Point mutations in a minibinder against an integron cassette protein

The target was the integron cassette protein VCH-CASS1 chain domain-containing protein from Hyphomicrobiales.

Target sequence: MAITAKDVQQLNEYAKGVMDRAEHHAGNVKGSALTVLGGIIWRADADSIRIRQYAGSPANMLWIKVNGKDYAFRYDHASEQIEIRDGSQNGTILHAIDDAVPITAIETIMRGL

Starting minibinder: DLFELFQYMGKEYIKFMKAIEDEEELKLFEEFDRKLIKLFFRMLNEMVEEFEKAPEEELEEVKRRIIKKYFKKFKKLVKEYEEELEEIRRRKQ

Co-folded model of the target and the binder:
């Protein structure tokens, strides 16, 4: 299942938002964000990557499907973490990821989706 | 694969960030940070451009080619940083 150009365009806008926000906080999430972005490309169903962005703000929310199941990736400014939520932006937080999370744990998380 | 590339970048970024010992090393890391992020977005933009041009049946081959190209570029960037950091540390003892 090949990720499409449209998928990468959506991911690119989300990545810009995350990296822009991380710049303000000395990059406590930049390394793990790179890994999560790779995990999204790895696990997302084709044509399933969507972003949501409020006017005037960088993108902070991305949705994907993994084997038909919905997941939301939300950057939480207060915690400086990427949250993986079940189904939607209001879903249960399944994982919260920043640079304190081992890279191997992120791989396990993404594999388990 | 592409996940391995992104995982590599994240791992090296965190490793280098945690190893900074003084102002001189911080400045070197900031240059590395800028280069890494620039290269990362260049790769994403190239993926968009190439995936738009390629027929659907060629997308996996295009993806593999881009991964190979950028793995080389990221490894080179990492190596250059490591060499410069070693130079700084040799001068300090």
């Amino acid at each position: 299942m090949a990720i499409t150009a449209k998928d990468v365009q959506q991911l690119n806008e989300y990545a810009k938002g995350v990296m822009d926000r991380a710049e303000h906080h000395a990059g406590n999430v930049k390394g793990s964000a790179l890994t999560v972005l790779g995990g999204i490309i790895w696990r997302a169903d084709a044509d399933s990557i969507r972003i949501r962005q409020y006017a005037g703000s960088p993108a902070n929310m991305l949705w994907i499907k993994v084997n038909g199941k919905d997941y939301a990736f939300r950057y939480d400014h207060a915690s400086e973490q990427i949250e993986i939520r079940d189904g939607s932006q209001n879903g249960t937080i399944l994982h919260a990821i920043d640079d304190a999370v081992p890279i191997t744990a992120i791989e396990t998380i993404m594999r388990g989706l | 694969d592409l996940f391995e590339l992104f995982q590599y970048m994240g791992k090296e970024y965190i490793k280098f960030m945690k190893a900074i010992e003084d102002e001189e090393e911080l400045k070197l890391f900031e240059e590395f940070d800028r280069k890494l992020i620039k290269l990362f977005f260049r790769m994403l933009n190239e993926m968009v451009e190439e995936f738009e041009k390629a027929p659907e049946e060629e997308l996996e081959e295009v993806k593999r080619r881009i991964i190979k190209k950028y793995f080389k570029k990221f490894k080179k960037l990492v190596k250059e940083y490591e060499e410069e950091l070693e130079e700084i540390r040799r001068r300090k003892q």

Every structure here was predicted, and every binding outcome was inferred from those models rather than measured.

The first mutant, D33Y in the binder's second helix, ranked worse than the starting sequence. D33 had formed a salt bridge with target K30 while sitting near the like charge of target E23. Tyrosine still leaned on K30 but had no charge to pair with it, which suggests that the salt bridge was worth more than relief from the nearby acid.

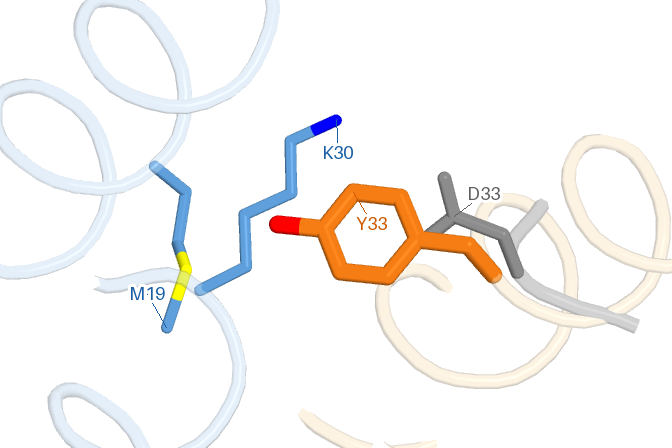
D33Y is shown with the old side chain in gray, the new one in orange, and target M19 and K30 in blue. Dashes in these pictures mark polar contacts in a single prediction; the text goes by what most predictions agree on, which may be fewer bonds.

F6R, in the first helix, was predicted to weaken binding greatly. The phenylalanine had covered target L34, L37, G38 and I41, a nonpolar patch that probably offered little to offset burying a charge. The mutant could not be placed reliably on the target, so the arginine's own contacts were unknown.

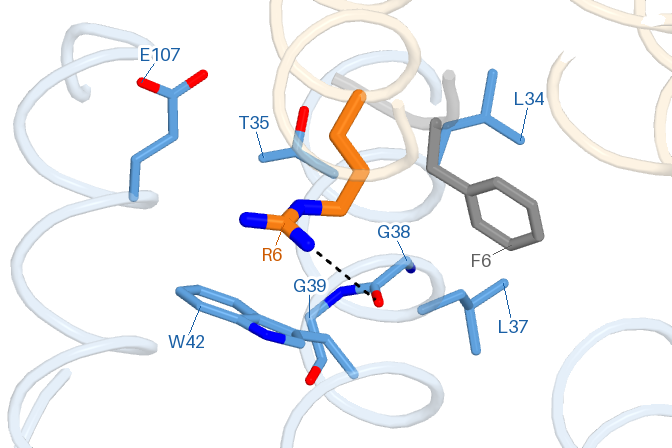
F6R is shown with target residues including L34, L37, G38 and W42.

N45D, in the second helix, ranked better and became the parent sequence. Both asparagine and aspartate hydrogen-bonded to target N12, and binder F51 lost its contact with target I3. A charged carboxylate may have been a better acceptor for the N12 amide, but the contacts alone did not explain the gain.

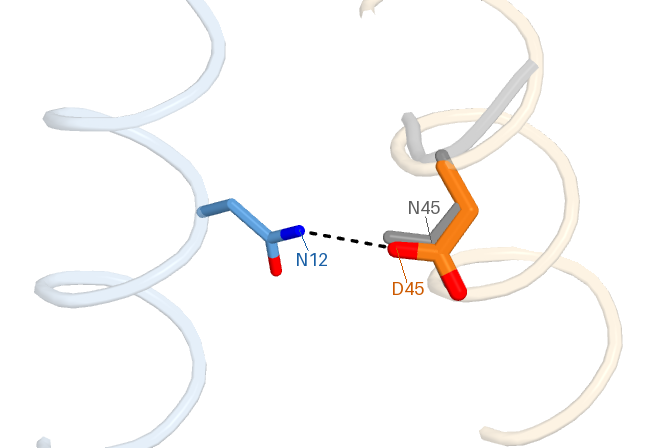
N45D is shown beside target N12.

F6M was predicted to diminish binding relative to this new parent. Methionine kept the ring's contacts with target L34 and G38 but did not reach L37 or I41. Although still hydrophobic, a thin, flexible side chain seemed a poor substitute for a flat ring over the surface left open by the target's glycine.

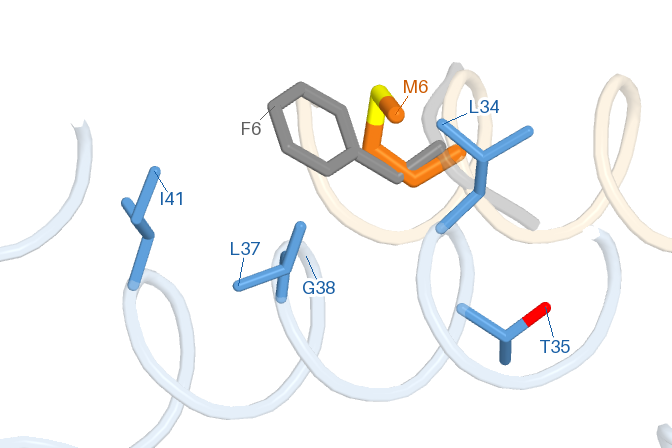
F6M appears with target L34, T35, L37, G38 and I41.

With L44A in the second helix, the design ranked far worse. Leucine had rested against target N12, whereas alanine only grazed V8 and N12, and the neighboring binder D45 lost its hydrogen bond to N12. Shortening the side chain probably left a gap and loosened the polar contact next door.

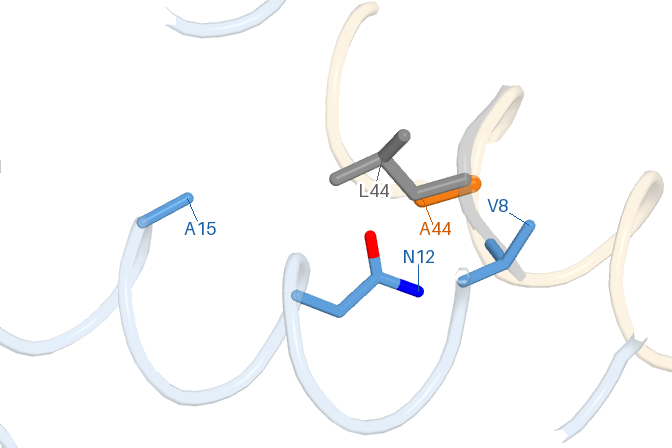
L44A is drawn with target V8, N12 and A15.

Y13R, in the first helix, was predicted to weaken binding. Arginine lay against target K30 and G31 just as tyrosine had, but it brought a positive charge close to that lysine, making repulsion a likely cause. Binder M17 also lost contact with target D99.

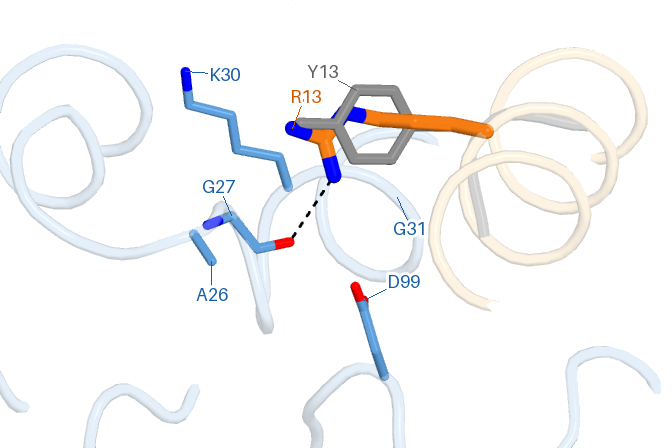
Y13R is shown among target A26, G27, K30, G31 and D99.

The first-helix mutant G10A ranked worse than the parent sequence. Glycine had only brushed target G31, L34, T35 and I103, and the added methyl group made firmer contact with G31 and I103. However, binder Q7 came away from target T35, and binder M17 from target D99. Even a methyl may have been enough to nudge these closely spaced helices apart.

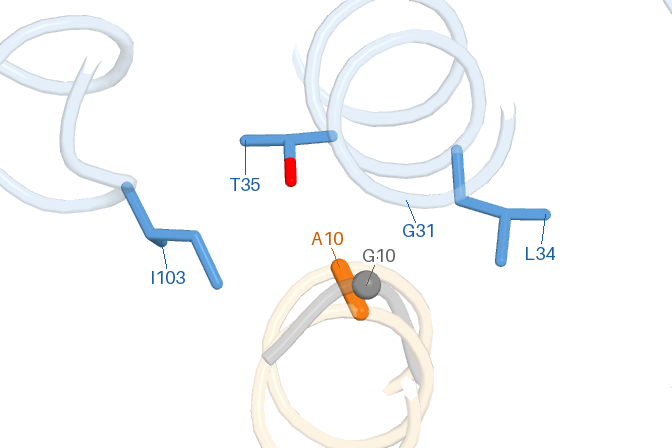
G10A appears with target G31, L34, T35 and I103.

Y13M left the ranking about the same and was not kept. Methionine preserved the contacts with target K30 and G31 and added L34, so the aromatic ring seemed dispensable here. The contact between binder M17 and target D99 disappeared in this mutant too, suggesting that its loss alone did not account for the Y13R or G10A results.

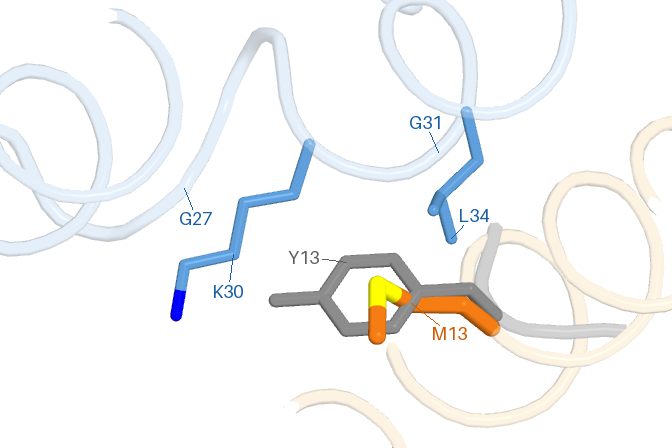
Y13M is drawn with target G27, K30, G31 and L34.

F6D was predicted to diminish binding sharply. Aspartate touched target L34 and G38 and hydrogen-bonded to the G38 backbone, and a backbone hydrogen bond to target T35 also appeared. The ring's contacts with target L37 and I41 were gone, though. The new bonds apparently could not repay the lost nonpolar coverage and the cost of stripping water from a carboxylate.

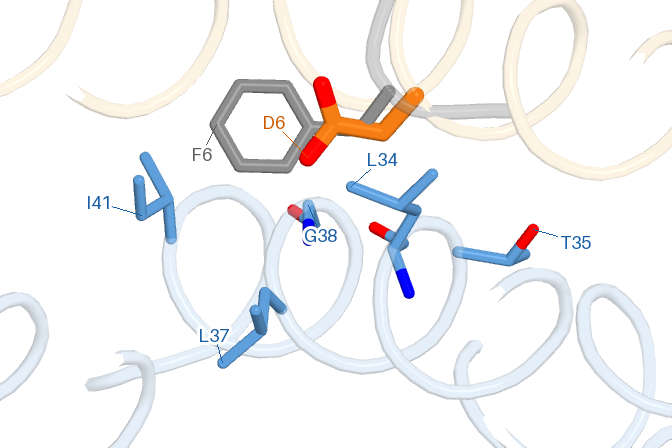
F6D is shown with target L34, T35, L37, G38 and I41.

F41M, in the second helix, ranked far worse. Phenylalanine had spanned target A15, K16 and M19, while methionine reached only A15 and K16. Aromatic rings pair well with methionine sulfur and with the aliphatic stem of lysine, so losing the broad ring and its reach to M19 plausibly caused the drop.

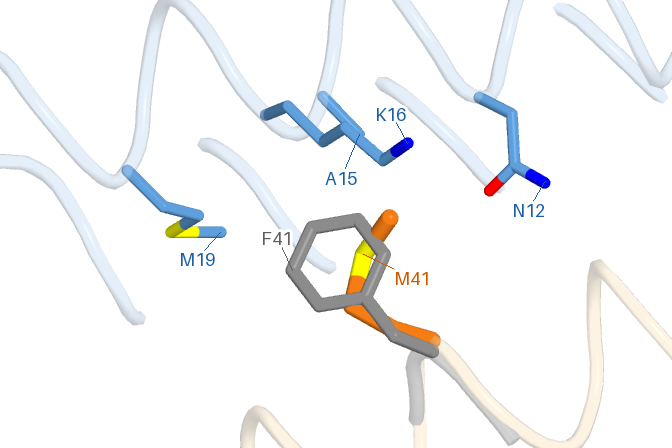
F41M appears beside target N12, A15, K16 and M19.

The double mutant F3S and E4D, near the start of the first helix, was predicted to boost binding, and both mutations joined N45D in the parent sequence. F3 had contacted target T35, G38, G39, W42 and E107, of which serine kept only W42. Neither acid at binder position 4 had a consistent partner. Binder F6 shifted from target L34 and L37 toward T35, gaining a backbone hydrogen bond there. These changes did not clearly explain the improvement, and neither mutation could be credited separately.

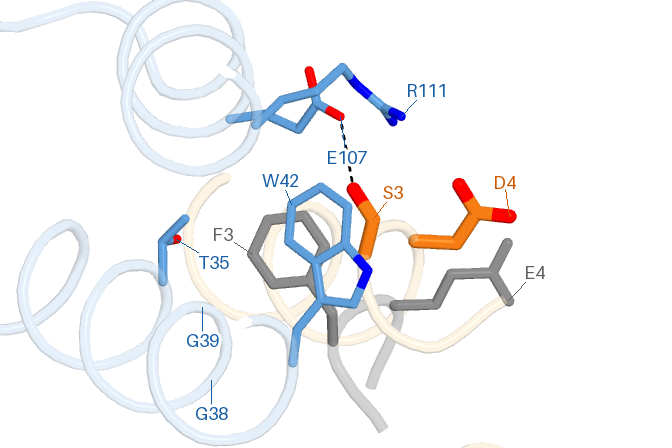
F3S and E4D are shown with target T35, G38, G39, W42, E107 and R111.

Q7V, a turn further along that helix, ranked better and was carried forward. Valine sat against target I103 and E107, as glutamine had in the parent sequence. A compact nonpolar side chain may have suited I103 better while giving up less freedom of movement. The gain came even though binder D4 now lay near the like charge of target E107.

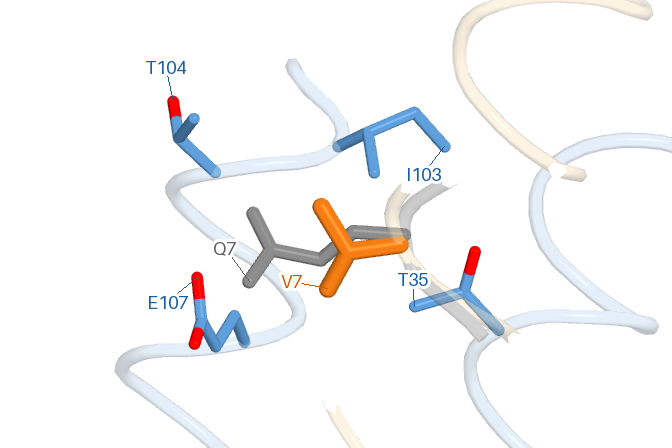
Q7V is drawn with target T35, I103, T104 and E107.

Combining L44I in the second helix with L59A in the third was predicted to weaken binding considerably. Isoleucine retained the contacts with target V8 and N12, while alanine gave up L59's contact with target T4 and scarcely reached A2. Binder D45 lost its hydrogen bond to target N12, and binder L36 and M47 separated from target L34 and V8, respectively. Isoleucine's branching near the backbone may have disturbed the helix, but the missing L59 side chain could also have been responsible.

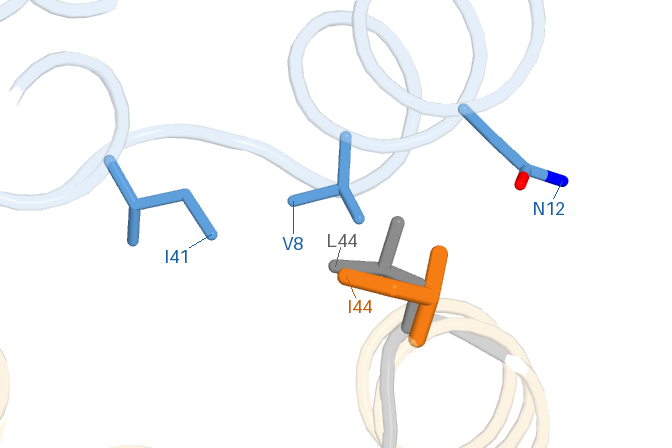
L44I is shown with target V8, N12 and I41.

E60G, in the third helix, made little difference to predicted binding, and the parent sequence kept its glutamate. E60 had rested on target A2, in the N-terminal loop, which glycine hardly touched. That peripheral contact seemed to matter little. The hydrogen bond from binder D45 to target N12 also vanished, so losing it was not always costly.

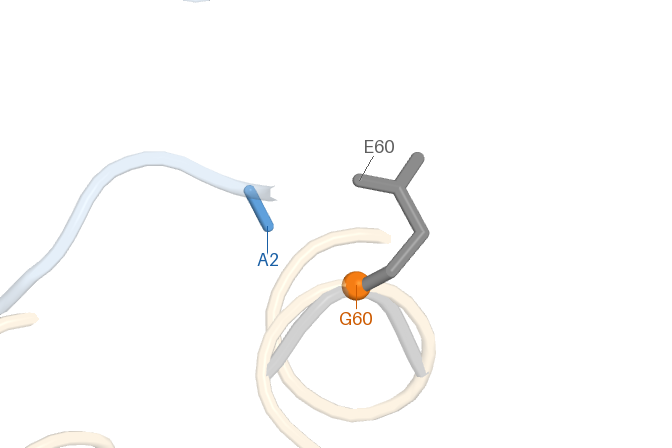
E60G appears next to target A2.

F6L ranked far worse than the parent sequence. Leucine kept the backbone hydrogen bond to target T35 and the contact with G38, and it also pressed against T35 and G39, so lost contacts at this position did not explain the result. Taken with the other substitutions here, it suggested that the site favored a flat aromatic face over hydrophobicity alone.

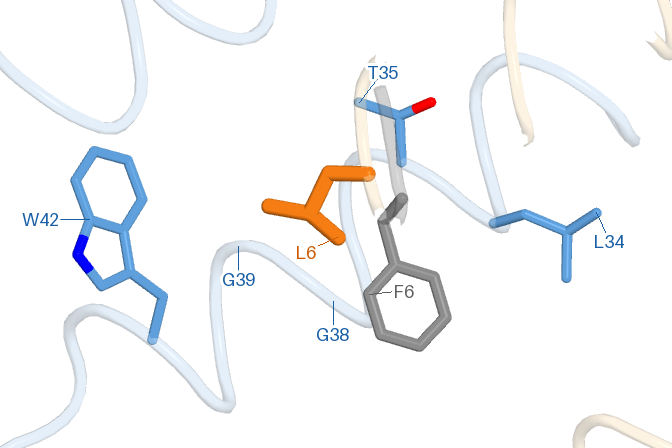
F6L is drawn with target L34, T35, G38, G39 and W42.

S3F, which restored the original residue, was predicted to strengthen binding and entered the parent sequence. Where serine had touched only target W42, the ring spread across T35, G38, G39, W42, E107, M110 and R111, probably filling the hollow over the glycines. Binder D4 gained a salt bridge with target R111, and binder D1 settled against target W42. The earlier double mutant may therefore have gained despite its serine, although E4D was never tested alone and Q7V had been added since.

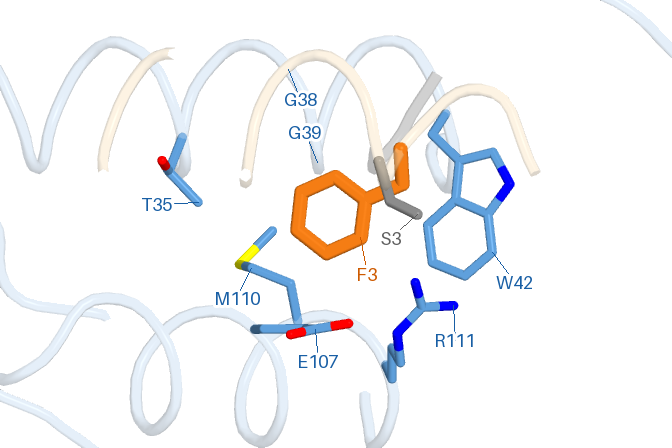
S3F is shown among target T35, G38, G39, W42, E107, M110 and R111.

In the second helix, F40M was predicted to diminish binding greatly. Both side chains contacted target L34 and L37, so the local partners did not account for so large a drop. Farther away, binder D1 lost its contact with target W42 and its salt bridge to R111, and binder F3 also left R111. The rigid F40 ring may have helped set how the whole binder was seated.

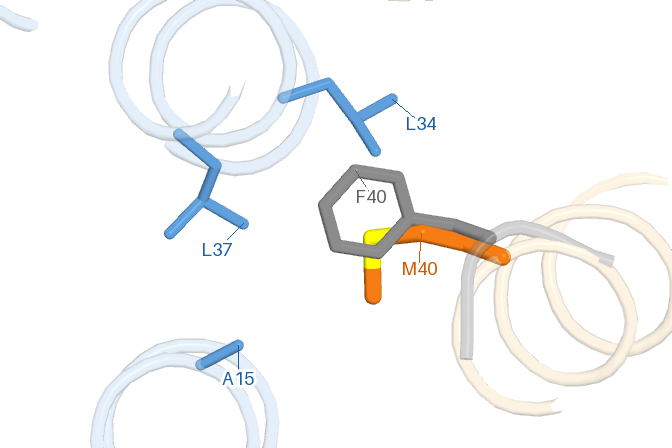
F40M appears with target A15, L34 and L37.

D1S and F3V, made together at the binder's N-terminal end, ranked worse. Serine had no lasting partner, whereas D1 had touched target W42 and paired with R111. Valine kept only target W42 and E107 from the ring's wide footprint. Binder D4 also lost its salt bridge to target R111, and binder K63 its hydrogen bond to the target I41 backbone. Reduced packing, lost charge pairing or both could have contributed.

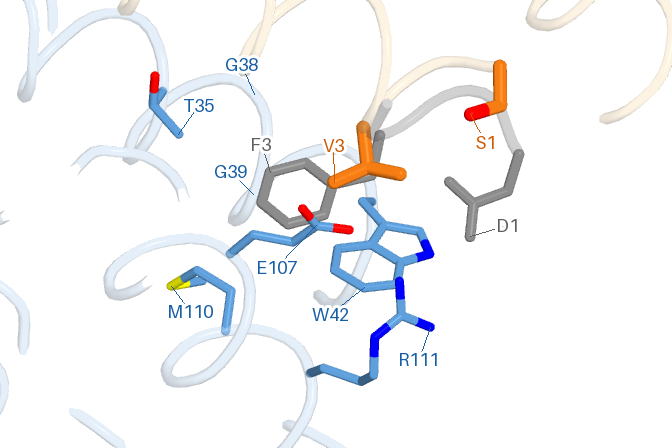
D1S and F3V are drawn with target residues including G38, G39, W42, E107 and R111.

V48A, in the second helix, ranked about level with the parent sequence and was not adopted. Valine had contacted target V8 and Q9, and alanine retained V8 alone. The extra bulk and the Q9 contact apparently contributed little.

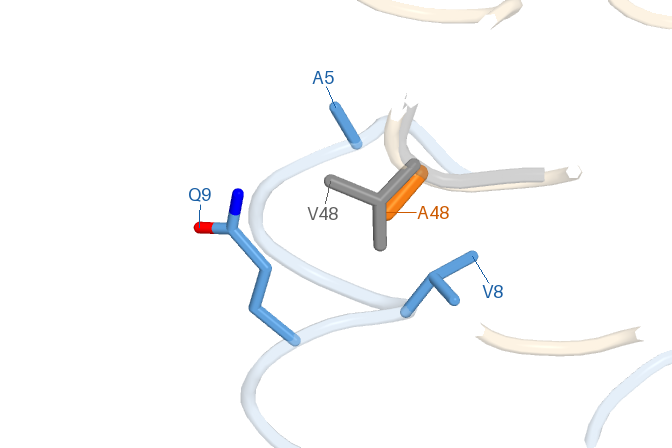
V48A is shown beside target A5, V8 and Q9.

The best design overall was the one produced by S3F, and it ranked far better than the starting sequence. With position 3 back to phenylalanine, its net mutations were E4D, Q7V and N45D, and its interface was predicted with confidence.

Final sequence: DLFDLFVYMGKEYIKFMKAIEDEEELKLFEEFDRKLIKLFFRMLDEMVEEFEKAPEEELEEVKRRIIKKYFKKFKKLVKEYEEELEEIRRRKQ

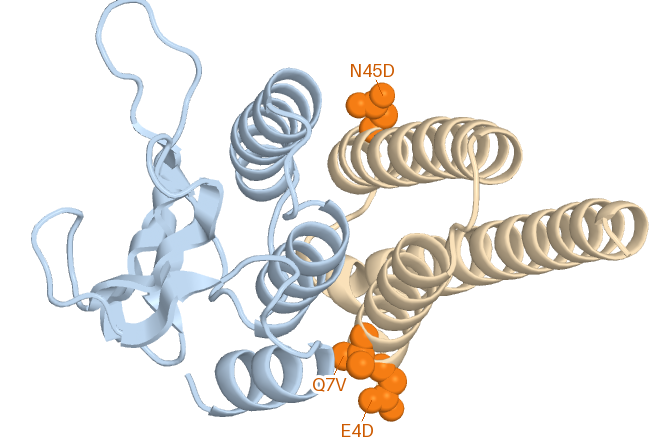
The whole final complex is shown with the target in pale blue, the binder in pale orange, and the side chains that differ from the start as orange spheres.

For this target, the predictions favored aromatic rings laid over helical surfaces built around small residues. Binder F6 sat on target G38, binder F40 on target L34 and L37, and binder F41 on target A15, K16 and M19. Methionine ranked worse at position 6 and far worse at 40 and 41, while leucine, arginine and aspartate all ranked far worse at 6. Phenylalanine was also preferred to serine at binder position 3, where it covered target G38 and G39 beside W42.

Between the rings, the models favored a close fit: valine at binder position 7, glycine at 10 and leucine at 44, where alanine was very costly. They also favored acids at the polar edges, with binder D33 paired to target K30 and binder D45 facing target N12. Binder D1 and D4 both paired with target R111, though neither was tested alone. Methionine at binder position 13, alanine at 48 and glycine at 60 were tolerated. The changes to avoid, by these predictions, were trading the central rings for aliphatic or charged side chains, adding bulk at position 10, shrinking L44, and removing the acid or adding a positive charge beside target K30.